# Nanobody Design Against a DUF6894 Family Protein: Reading the Interface One Substitution at a Time

One tryptophan stands out in the surface considered here. It is the only one the binder covers, and it sits on a strand beside a helix edged with acidic residues. The target is a DUF6894 family protein from unclassified Bradyrhizobium, and the binder is a nanobody. All structures here are predicted, and every verdict on binding was computed from them, not measured.

Target sequence: MPRYVFRIRQGTYSSDVHVDLADHDAAWHEGAKVCSDLIRDVVEDLKDSPEWRLEVSDEADEPLYLFRLTAETFKKE

Starting nanobody: QVQLQESGGGLVQPGGSLRLSCAASGSDISRSANGWYRQPPGKQREWVATIILKRIKLYADSVKGRFAISRDNAKNTVYLQMNDLKPEDTAVYYCNASRNDRESWGQGTQVTVSS

Predicted structure:
């Protein structure tokens, strides 16, 4: 089963997660699931560090997909 | 540095359950990605489950519905609850922690499911 790397980044935070998935389409759908669940976990962090990125690469470290979640606030008072 | 130690492996009959623990020391794993991997006899290591942040949980298709990953931040420990065990789940199970380009692995715990 092919291996993929999910690289998660926010500001100075980073983690690399190795997962085994059937193919690139499975990696796309699993990445989307991570992003949909991510909002619930990072809502407070997005106020201070307003971008999360998930980069999906294959085992040869070739990038396949980039998912970005951003939030901005317009009041700084 | 994070140091990881697995425990809870053993011999179990098919259909049985085990709970693996991965105790972390040296630093707080509460904002790291934590995973379980396994190496079956004579095979390459394969991914089992990952928990990211508080509640993002990913599972290999072969274990969905049978295994559950969790993390207790107060105890700095990651768990893998394994239910409905099958002979093909026989492997050495390793835990992993990843944050800020640092990756740590435990030494492994043997799980044997005998028919």
């Amino acid at each position: 089963m092919p291996r993929y790397v999910f690289r998660i980044r926010q500001g100075t935070y980073s983690s690399d997660v190795h997962v085994d998935l059937a193919d690139h389409d499975a990696a796309w759908h699993e990445g989307a699931k991570v992003c949909s669940d991510l909002i619930r976990d990072v809502v407070e962090d997005l106020k201070d560090s307003p971008e999360w990125r998930l980069e999906v690469s294959d085992e040869a470290d070739e990038p396949l997909y980039l998912f970005r979640l951003t939030a901005e606030t317009f009041k700084k008072e | 540095q994070v140091q990881l130690q697995e425990s809870g492996g053993g011999l179990v009959q098919p259909g049985g359950s085990l709970r693996l623990s991965c105790a972390a020391s040296g630093s707080d794993i509460s904002r790291s990605a934590n995973g379980w991997y396994r190496q079956p006899p004579g095979k390459q290591r394969e991914w089992v489950a990952t928990i990211i942040l508080k509640r993002i949980k990913l599972y290999a298709d072969s274990v969905k519905g049978r295994f559950a990953i969790s993390r207790d931040n107060a105890k700095n420990t990651v768990y893998l609850q394994m239910n409905d065990l099958k002979p093909e789940d026989t492997a050495v199970y390793y835990c992993n922690a990843s944050r800020n380009d640092r990756e740590s692995w435990g030494q492994g715990t043997q799980v044997t499911v005998s028919s």

Residues are numbered sequentially along each chain, not by an antibody scheme. The tryptophan is target Trp52. Near it, the target helix presents Glu30, Lys33, Val34, Asp37, Leu38, Arg40 and Asp41, a greasy strip flanked by charge. The binder's CDR2 (Thr50 to Leu58) lies along this helix. Its CDR3 (Ser98 to Asp101) follows the target strand from Tyr13 to Asp16, and its framework residues Tyr37, Arg45 and Trp47 meet the strands around Arg3 and His18 to Asp20.

## 1. K57D/L58H

In the starting design, Lys57 used its backbone to hydrogen-bond target Lys33, while the Leu58 side chain packed against Glu30 and Val34. This candidate replaced both neighbors at the end of CDR2.

It is predicted to bind far worse, so the starting design remained the running best. The new side chains could not be placed reliably. One plausible factor is that histidine is more polar than leucine and suits Val34 less well, but the pair was not separated.

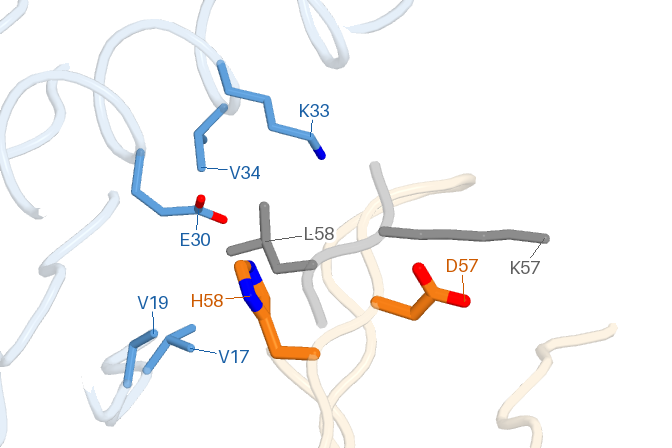
Close-up of K57D and L58H, with the old side chains gray, the new ones orange, and target residues including Glu30, Lys33 and Val34 blue. Here and below, any dashes link polar atoms that lie close in one sampled model; some don't hold up in repeat predictions, and the text doesn't count them.

## 2. I56A/K57S/N100M

Ile56 packed on target Val34, Asp37 and Leu38, and Lys57 made its backbone bond to Lys33. In CDR3, Asn100 bonded to the backbone of Ser14 through both its own backbone and its side chain.

Together the three substitutions are predicted to be harmless, with no real gain, and the running best stayed as it was. Ala56 kept only Leu38, Ser57 kept the backbone bond, and Met100 kept only the backbone pairing. Leu53 moved off Trp52 toward Tyr13 and Leu38, which may have offset some of the losses.

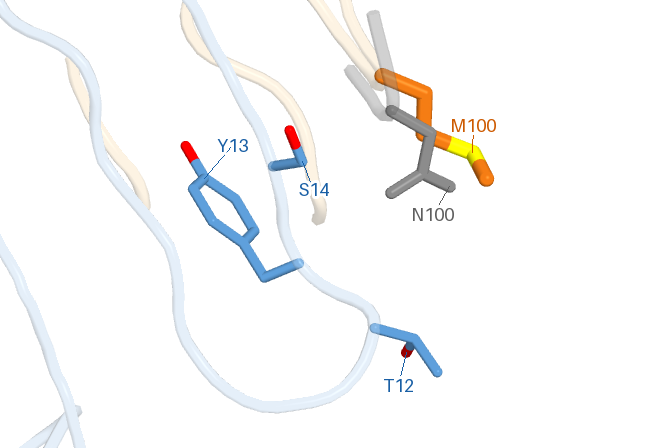
Close-up of N100M beside target residues Thr12, Tyr13 and Ser14.

## 3. K54D/I56R

Lys54 hydrogen-bonded target Asp41 through its backbone, and Ile56 filled the strip formed by Val34, Asp37 and Leu38. Here the first became acidic and the second basic.

The pair is computed to be strongly unfavorable, and neither change was carried forward. No dependable placement emerged for either residue. An acidic side chain near Asp41 probably meets like charge, though Arg56 may be equally to blame.

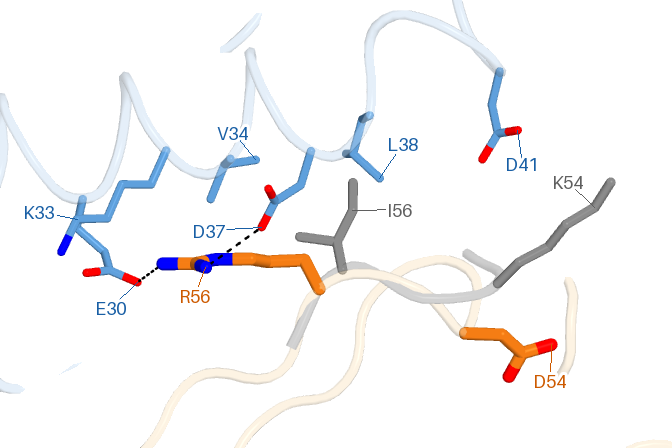
Close-up of K54D and I56R, with target residues including Val34, Asp37, Leu38 and Asp41.

## 4. S32H/L53A/I56M

Ser32 in CDR1 only grazed target Tyr13. Leu53 packed on Asp41 and Trp52, and Ile56 on Val34, Asp37 and Leu38.

Predicted affinity decreases sharply, and the running best was unchanged. His32 still only grazed Tyr13. Met56 touched Ile8, Val34 and Leu38, and binder Lys64 gained a salt bridge with Glu30. Ala53, however, made only slight contact with Asp41 and none with Trp52, a likely cost of its small size. The three effects cannot be divided.

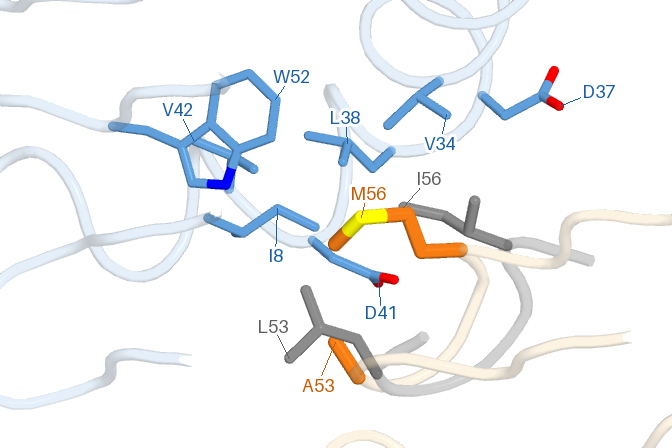
Close-up of L53A and I56M, with target residues including Val34, Leu38, Asp41 and Trp52.

## 5. R31E/S32T/I56Y

Arg31 bonded target Tyr13 through its backbone, and Ser32 brushed the same residue. Ile56 again covered Val34, Asp37 and Leu38.

This candidate is expected to hurt binding badly, and it was set aside. None of the three new residues had a reliable modelled position. Tyrosine is much bulkier than isoleucine and may not fit at 56, but the CDR1 substitutions could also have contributed.

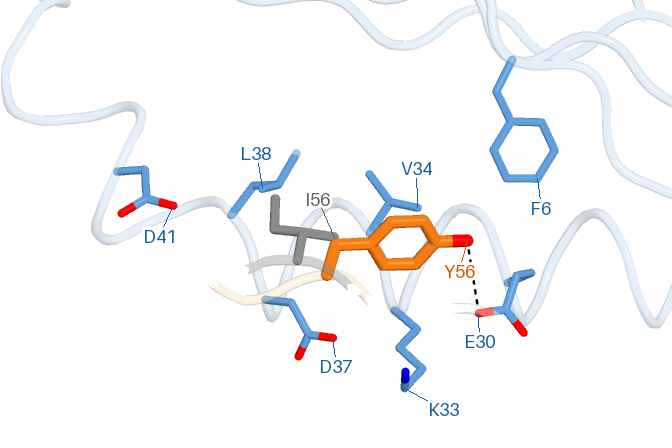
Close-up of I56Y, with target residues including Val34, Asp37, Leu38 and Asp41.

## 6. I52L/L58E/R99K

Ile52 packed on target Ile8 and Val17, Leu58 on Glu30 and Val34, and Arg99 on Tyr13. The substitutions therefore spanned both CDR2 and CDR3.

The set is predicted to be very harmful, leaving the running best in place. The new contacts are not known with any confidence. Glu58 would bring negative charge toward Glu30, a reasonable suspect, although nothing here isolates it.

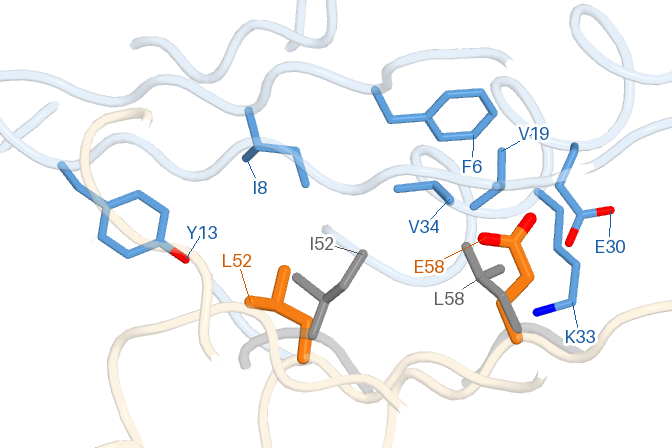
Close-up of I52L and L58E laid onto the earlier design's pose, with target residues including Ile8, Glu30 and Val34.

## 7. L53W/R99F

Leu53 touched target Asp41 and Trp52, and Arg99 packed on Tyr13. Both positions received large aromatic side chains.

Predicted affinity barely moves, so the running best was kept. Trp53 spread over Gln10, Leu38, Val42 and Trp52, and Phe99 stayed on Tyr13. Arg31 also packed on Tyr13, and the Ser98 backbone gained a bond to Ser15. The large rings seem to be accommodated, but the added contacts brought no computed benefit.

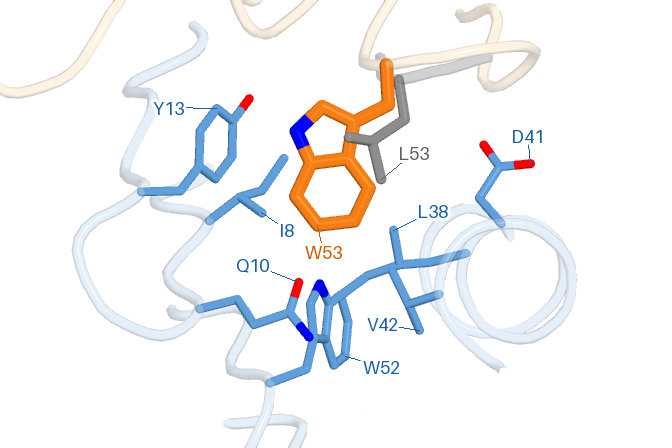
Close-up of L53W, with target residues including Gln10, Leu38, Val42 and Trp52.

## 8. I56K

This candidate had a single substitution. Ile56, in contact with target Val34, Asp37 and Leu38, became lysine.

It is predicted to bind far worse, and isoleucine was retained. The model gave no trustworthy position for Lys56. The likely problem is a charged chain in a largely greasy spot, which nearby Asp37 apparently did not redeem.

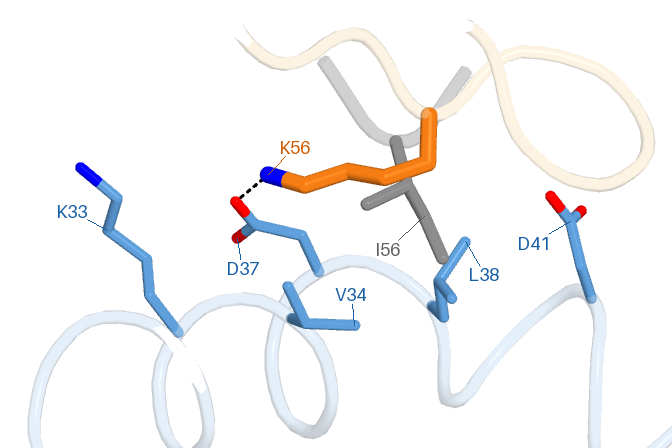
Close-up of I56K, with target residues including Val34, Asp37 and Leu38.

## 9. I56M

Methionine, seen earlier at position 56 alongside other changes, was now tried alone. The isoleucine it replaced packed on target Val34, Asp37 and Leu38.

Even alone, the substitution is computed to be highly unfavorable, and it was not adopted. Met56 kept all three contacts. Elsewhere, Leu53 left Trp52 for Tyr13, and the backbone bonds from Arg31 to Tyr13 and from Lys54 to Asp41 disappeared. These losses may matter, but they do not clearly account for so large a drop.

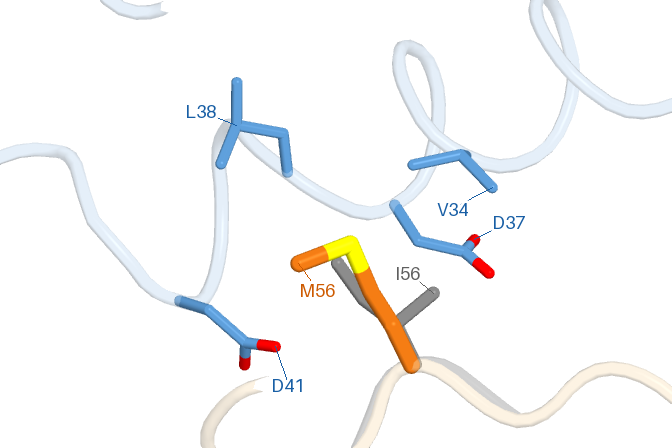
Close-up of I56M, with target residues Val34, Asp37, Leu38 and Asp41.

## 10. L53M/N100S

Leu53 packed on target Asp41 and Trp52. Asn100 joined the backbone of Ser14 through both its backbone and its side chain.

This pair is predicted to bind better, and both substitutions entered the running best. Met53 kept Trp52 and exchanged Asp41 for Tyr13. Ser100 kept the backbone pairing and packed on Ser14, while Arg31 lost its bond to Tyr13. Serine's smaller size may suit the close approach to the strand, but the two contributions remain unseparated.

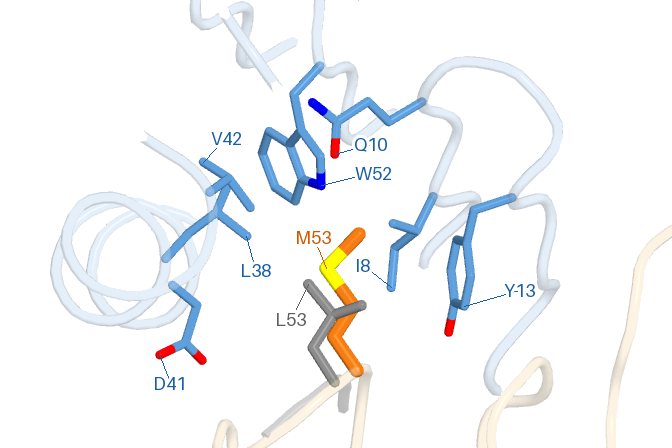
Close-up of L53M, with target residues including Tyr13, Asp41 and Trp52.

## 11. A33V/I56R/L58V

Ala33 lightly touched target Tyr13, Ser15 and Val17. Ile56 and Leu58 covered the helix, the former at Val34, Asp37 and Leu38 and the latter at Glu30 and Val34.

The combination is expected to hurt substantially, and the running best did not change. Arg56 formed a salt bridge with Asp37 but also sat near the like charge of Lys33. Val58 held no lasting contact, plausibly because it is shorter than leucine. Framework bonds from Tyr37 and Arg45 were lost as well.

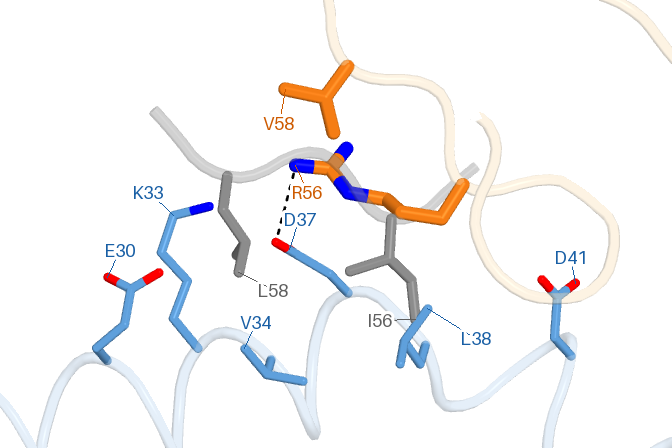
Close-up of I56R and L58V, with target residues including Glu30, Lys33, Val34 and Asp37.

## 12. M53H/R55H/E103M

Met53 packed on target Tyr13 and Trp52. Arg55 had a salt bridge, packing and a backbone bond, all with Asp41. Glu103, at the end of CDR3, just brushed His18.

Predicted affinity increases, and all three substitutions were carried forward. His53 packed on Tyr13, Asp41 and Val42 and hydrogen-bonded Trp52. His55 gave up the salt bridge but bonded Asp41 and packed on Arg40 and Asp41. Met103 packed on His18. Histidine's mix of aromatic and polar character plausibly suits this corner, though no single change can claim the gain.

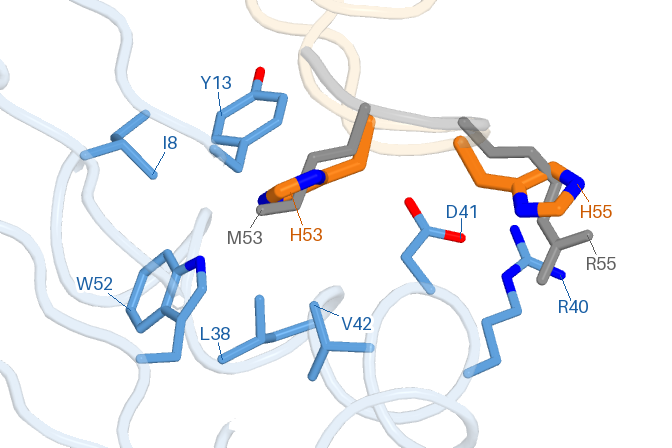
Close-up of M53H and R55H, with target residues including Tyr13, Arg40, Asp41 and Trp52.

## 13. H55R/S100G

His55 packed on target Arg40 and Asp41 and hydrogen-bonded Asp41. Ser100 paired backbone to backbone with Ser14. This candidate restored arginine at 55 and removed the side chain at 100.

The pair is predicted to be harmless, and with no advantage shown, the running best kept His55 and Ser100. Arg55 regained the salt bridge to Asp41 but lost the packing. Gly100 paired with the backbones of both Ser14 and Asp16. Opposite charge at 55 may roughly compensate for the lost packing.

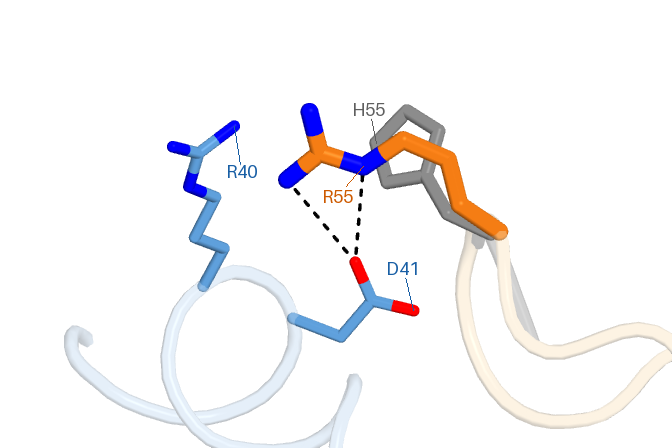
Close-up of H55R beside target residues Arg40 and Asp41.

## 14. S98L/S100N

Ser98 bonded target Ser15 through its backbone and the backbone of Asp16 through its side chain. Ser100 paired with the backbone of Ser14.

This candidate is predicted to bind far worse, and both serines stayed. Leu98 packed on Asp16 and Val17, but its nonpolar side chain cannot replace serine's hydrogen bond, a likely part of the loss. Asn100 paired with Ser14 and Asp16, so its own contacts show no obvious fault.

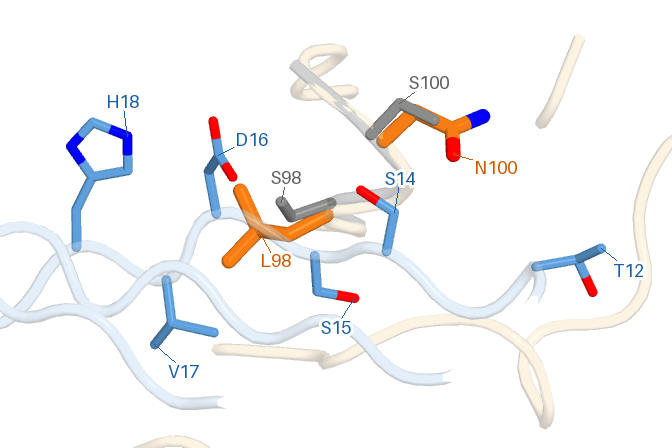
Close-up of S98L and S100N, with target residues including Ser14, Ser15, Asp16 and Val17.

## 15. A33W/R99Y/S100Y

Ala33 bonded target Ser15 through its backbone, Arg99 barely reached Ser14, and Ser100 paired with Ser14's backbone. All three became large aromatic residues.

The set is computed to be very unfavorable, and none of it was retained. The new rings had no dependable placement. Crowding is a fair inference at 33 and 100, where small residues had been, but the trial cannot say which ring did the damage.

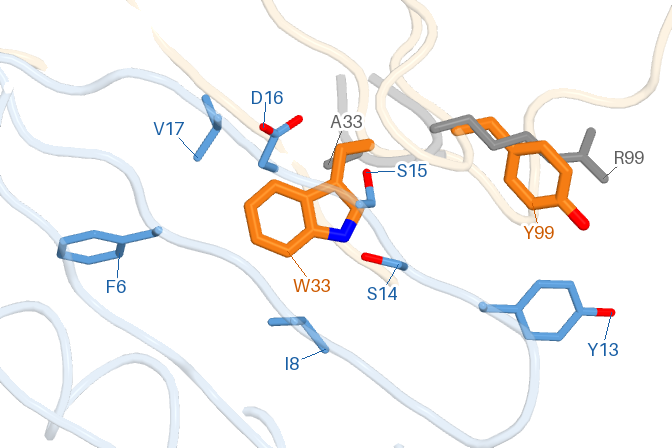
Close-up of A33W and R99Y, with target residues including Tyr13, Ser14, Ser15 and Val17.

## 16. R31M/T50R/S98T

Arg31 grazed target Thr12 and Tyr13, and Thr50 packed on Val17. Ser98 made its bonds to Ser15 and to the backbone of Asp16.

Predicted affinity decreases by a wide margin, so the running best stood. The modelled interface was too uncertain to interpret. Arg50 would direct a long, charged chain toward nonpolar Val17, which may be part of the trouble.

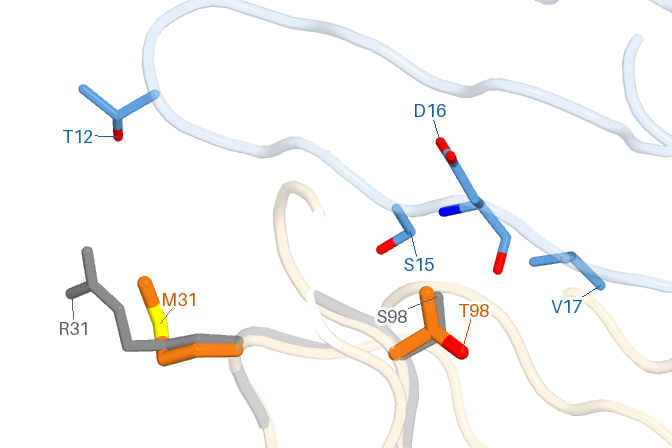
Close-up of R31M and S98T laid onto the earlier design's pose, with target residues including Thr12, Ser15 and Asp16.

## 17. A33L/S100L

Ala33 held target Ser15 with a backbone bond, and Ser100 paired with the backbone of Ser14. Both small residues became leucine.

This candidate is predicted to bind worse, and it was not carried forward. Leu33 had no lasting contact, while Leu100 still bonded and packed on Ser14. Binder Asn34 gained a bond to Ser15, yet this did not rescue the computed result. The added bulk is a likely handicap, with the two positions still unseparated.

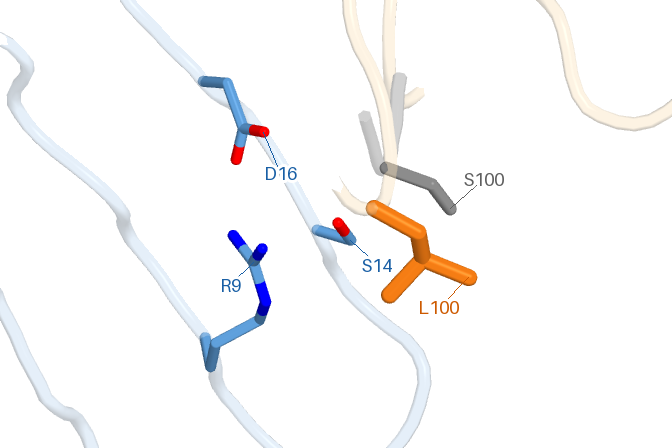
Close-up of S100L beside target residues Arg9, Ser14 and Asp16.

## 18. I56T/S98N/S100D

Ile56 packed on target Val34, Asp37 and Leu38 and bonded Asp41 through its backbone. Ser98 bonded Ser15 and Asp16, and Ser100 paired with Ser14.

The trio is predicted to be harmful, and the running best was left alone. Thr56 lost Leu38 but added a bond to Asp41. Asn98 kept its predecessor's bonds, and Asp100 kept the pairing with Ser14. Asp100 also brings negative charge near Asp16, a possible but unproven cause.

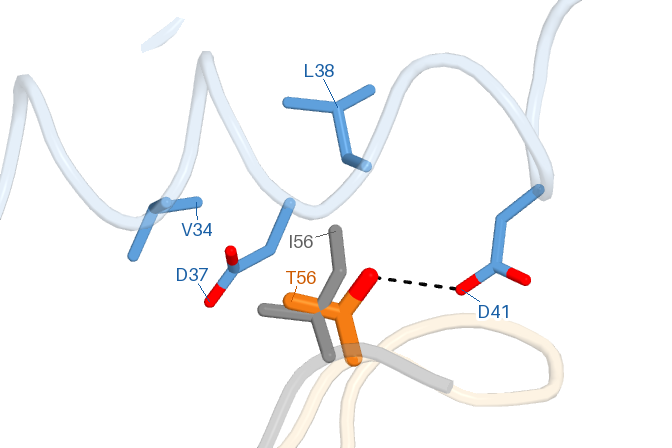
Close-up of I56T, with target residues Val34, Asp37, Leu38 and Asp41.

## 19. R99P

Arg99 in CDR3 had only glancing contact with target Ser14. This single substitution replaced it with proline.

It is expected to help, and it joined the running best. Pro99 itself only skimmed Ser14, Ser15 and Asp16. Around it, the backbones of Ala33 and His53 gained bonds to Tyr13, and Ser98 now paired with Asp16 backbone to backbone. Proline's rigidity may steady the loop, since its direct contacts explain little.

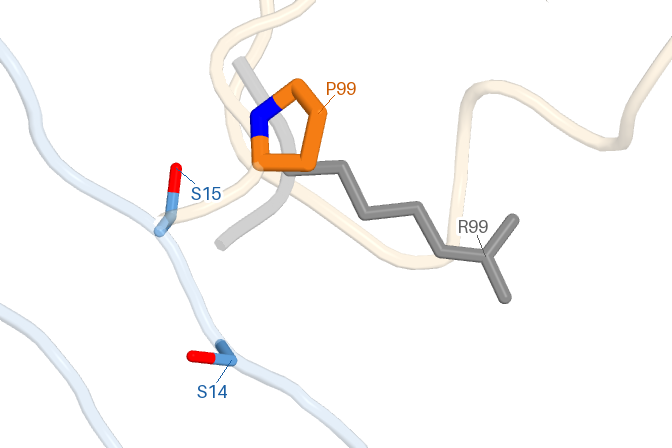
Close-up of R99P beside target residues Ser14 and Ser15.

## The overall best

The last candidate is the overall best. It combines L53H/R55H/R99P/N100S/E103M and is predicted to bind far better than the starting design.

Final nanobody: QVQLQESGGGLVQPGGSLRLSCAASGSDISRSANGWYRQPPGKQREWVATIIHKHIKLYADSVKGRFAISRDNAKNTVYLQMNDLKPEDTAVYYCNASPSDRMSWGQGTQVTVSS

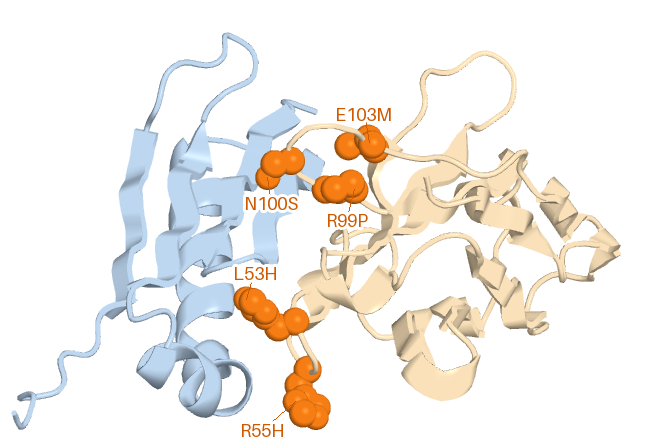
The whole final complex, with the target pale blue, the binder pale orange, and the side chains that differ from the start shown as orange spheres.

## What this target wants from a binder

Along the helix, the predictions favor isoleucine at binder position 56, against Val34, Asp37 and Leu38. Lysine and methionine each failed there alone. Alanine was tolerated in company, so size is not the whole story. Leucine at 58 looks worth keeping against Glu30 and Val34, since every set that changed it fared far worse, though it was never tested alone.

Near Trp52, position 53 favors a side chain that reaches the tryptophan, and histidine is in the best design. Position 55 should engage Asp41, for which histidine and arginine both look workable. Position 57 acts through its backbone and accepted serine in a mixed set.

Along the strand from Tyr13 to Asp16, keep 33 and 100 small and keep serine at 98. Larger or acidic replacements appeared only in losing combinations, apart from a neutral set with methionine at 100. Proline at 99 has the clearest support, having been tested alone. Methionine at 103, against His18, came in with a favorable group. The predictions advise against charge at 56 and, less certainly, against acidic residues facing Glu30, Asp41 or Asp16.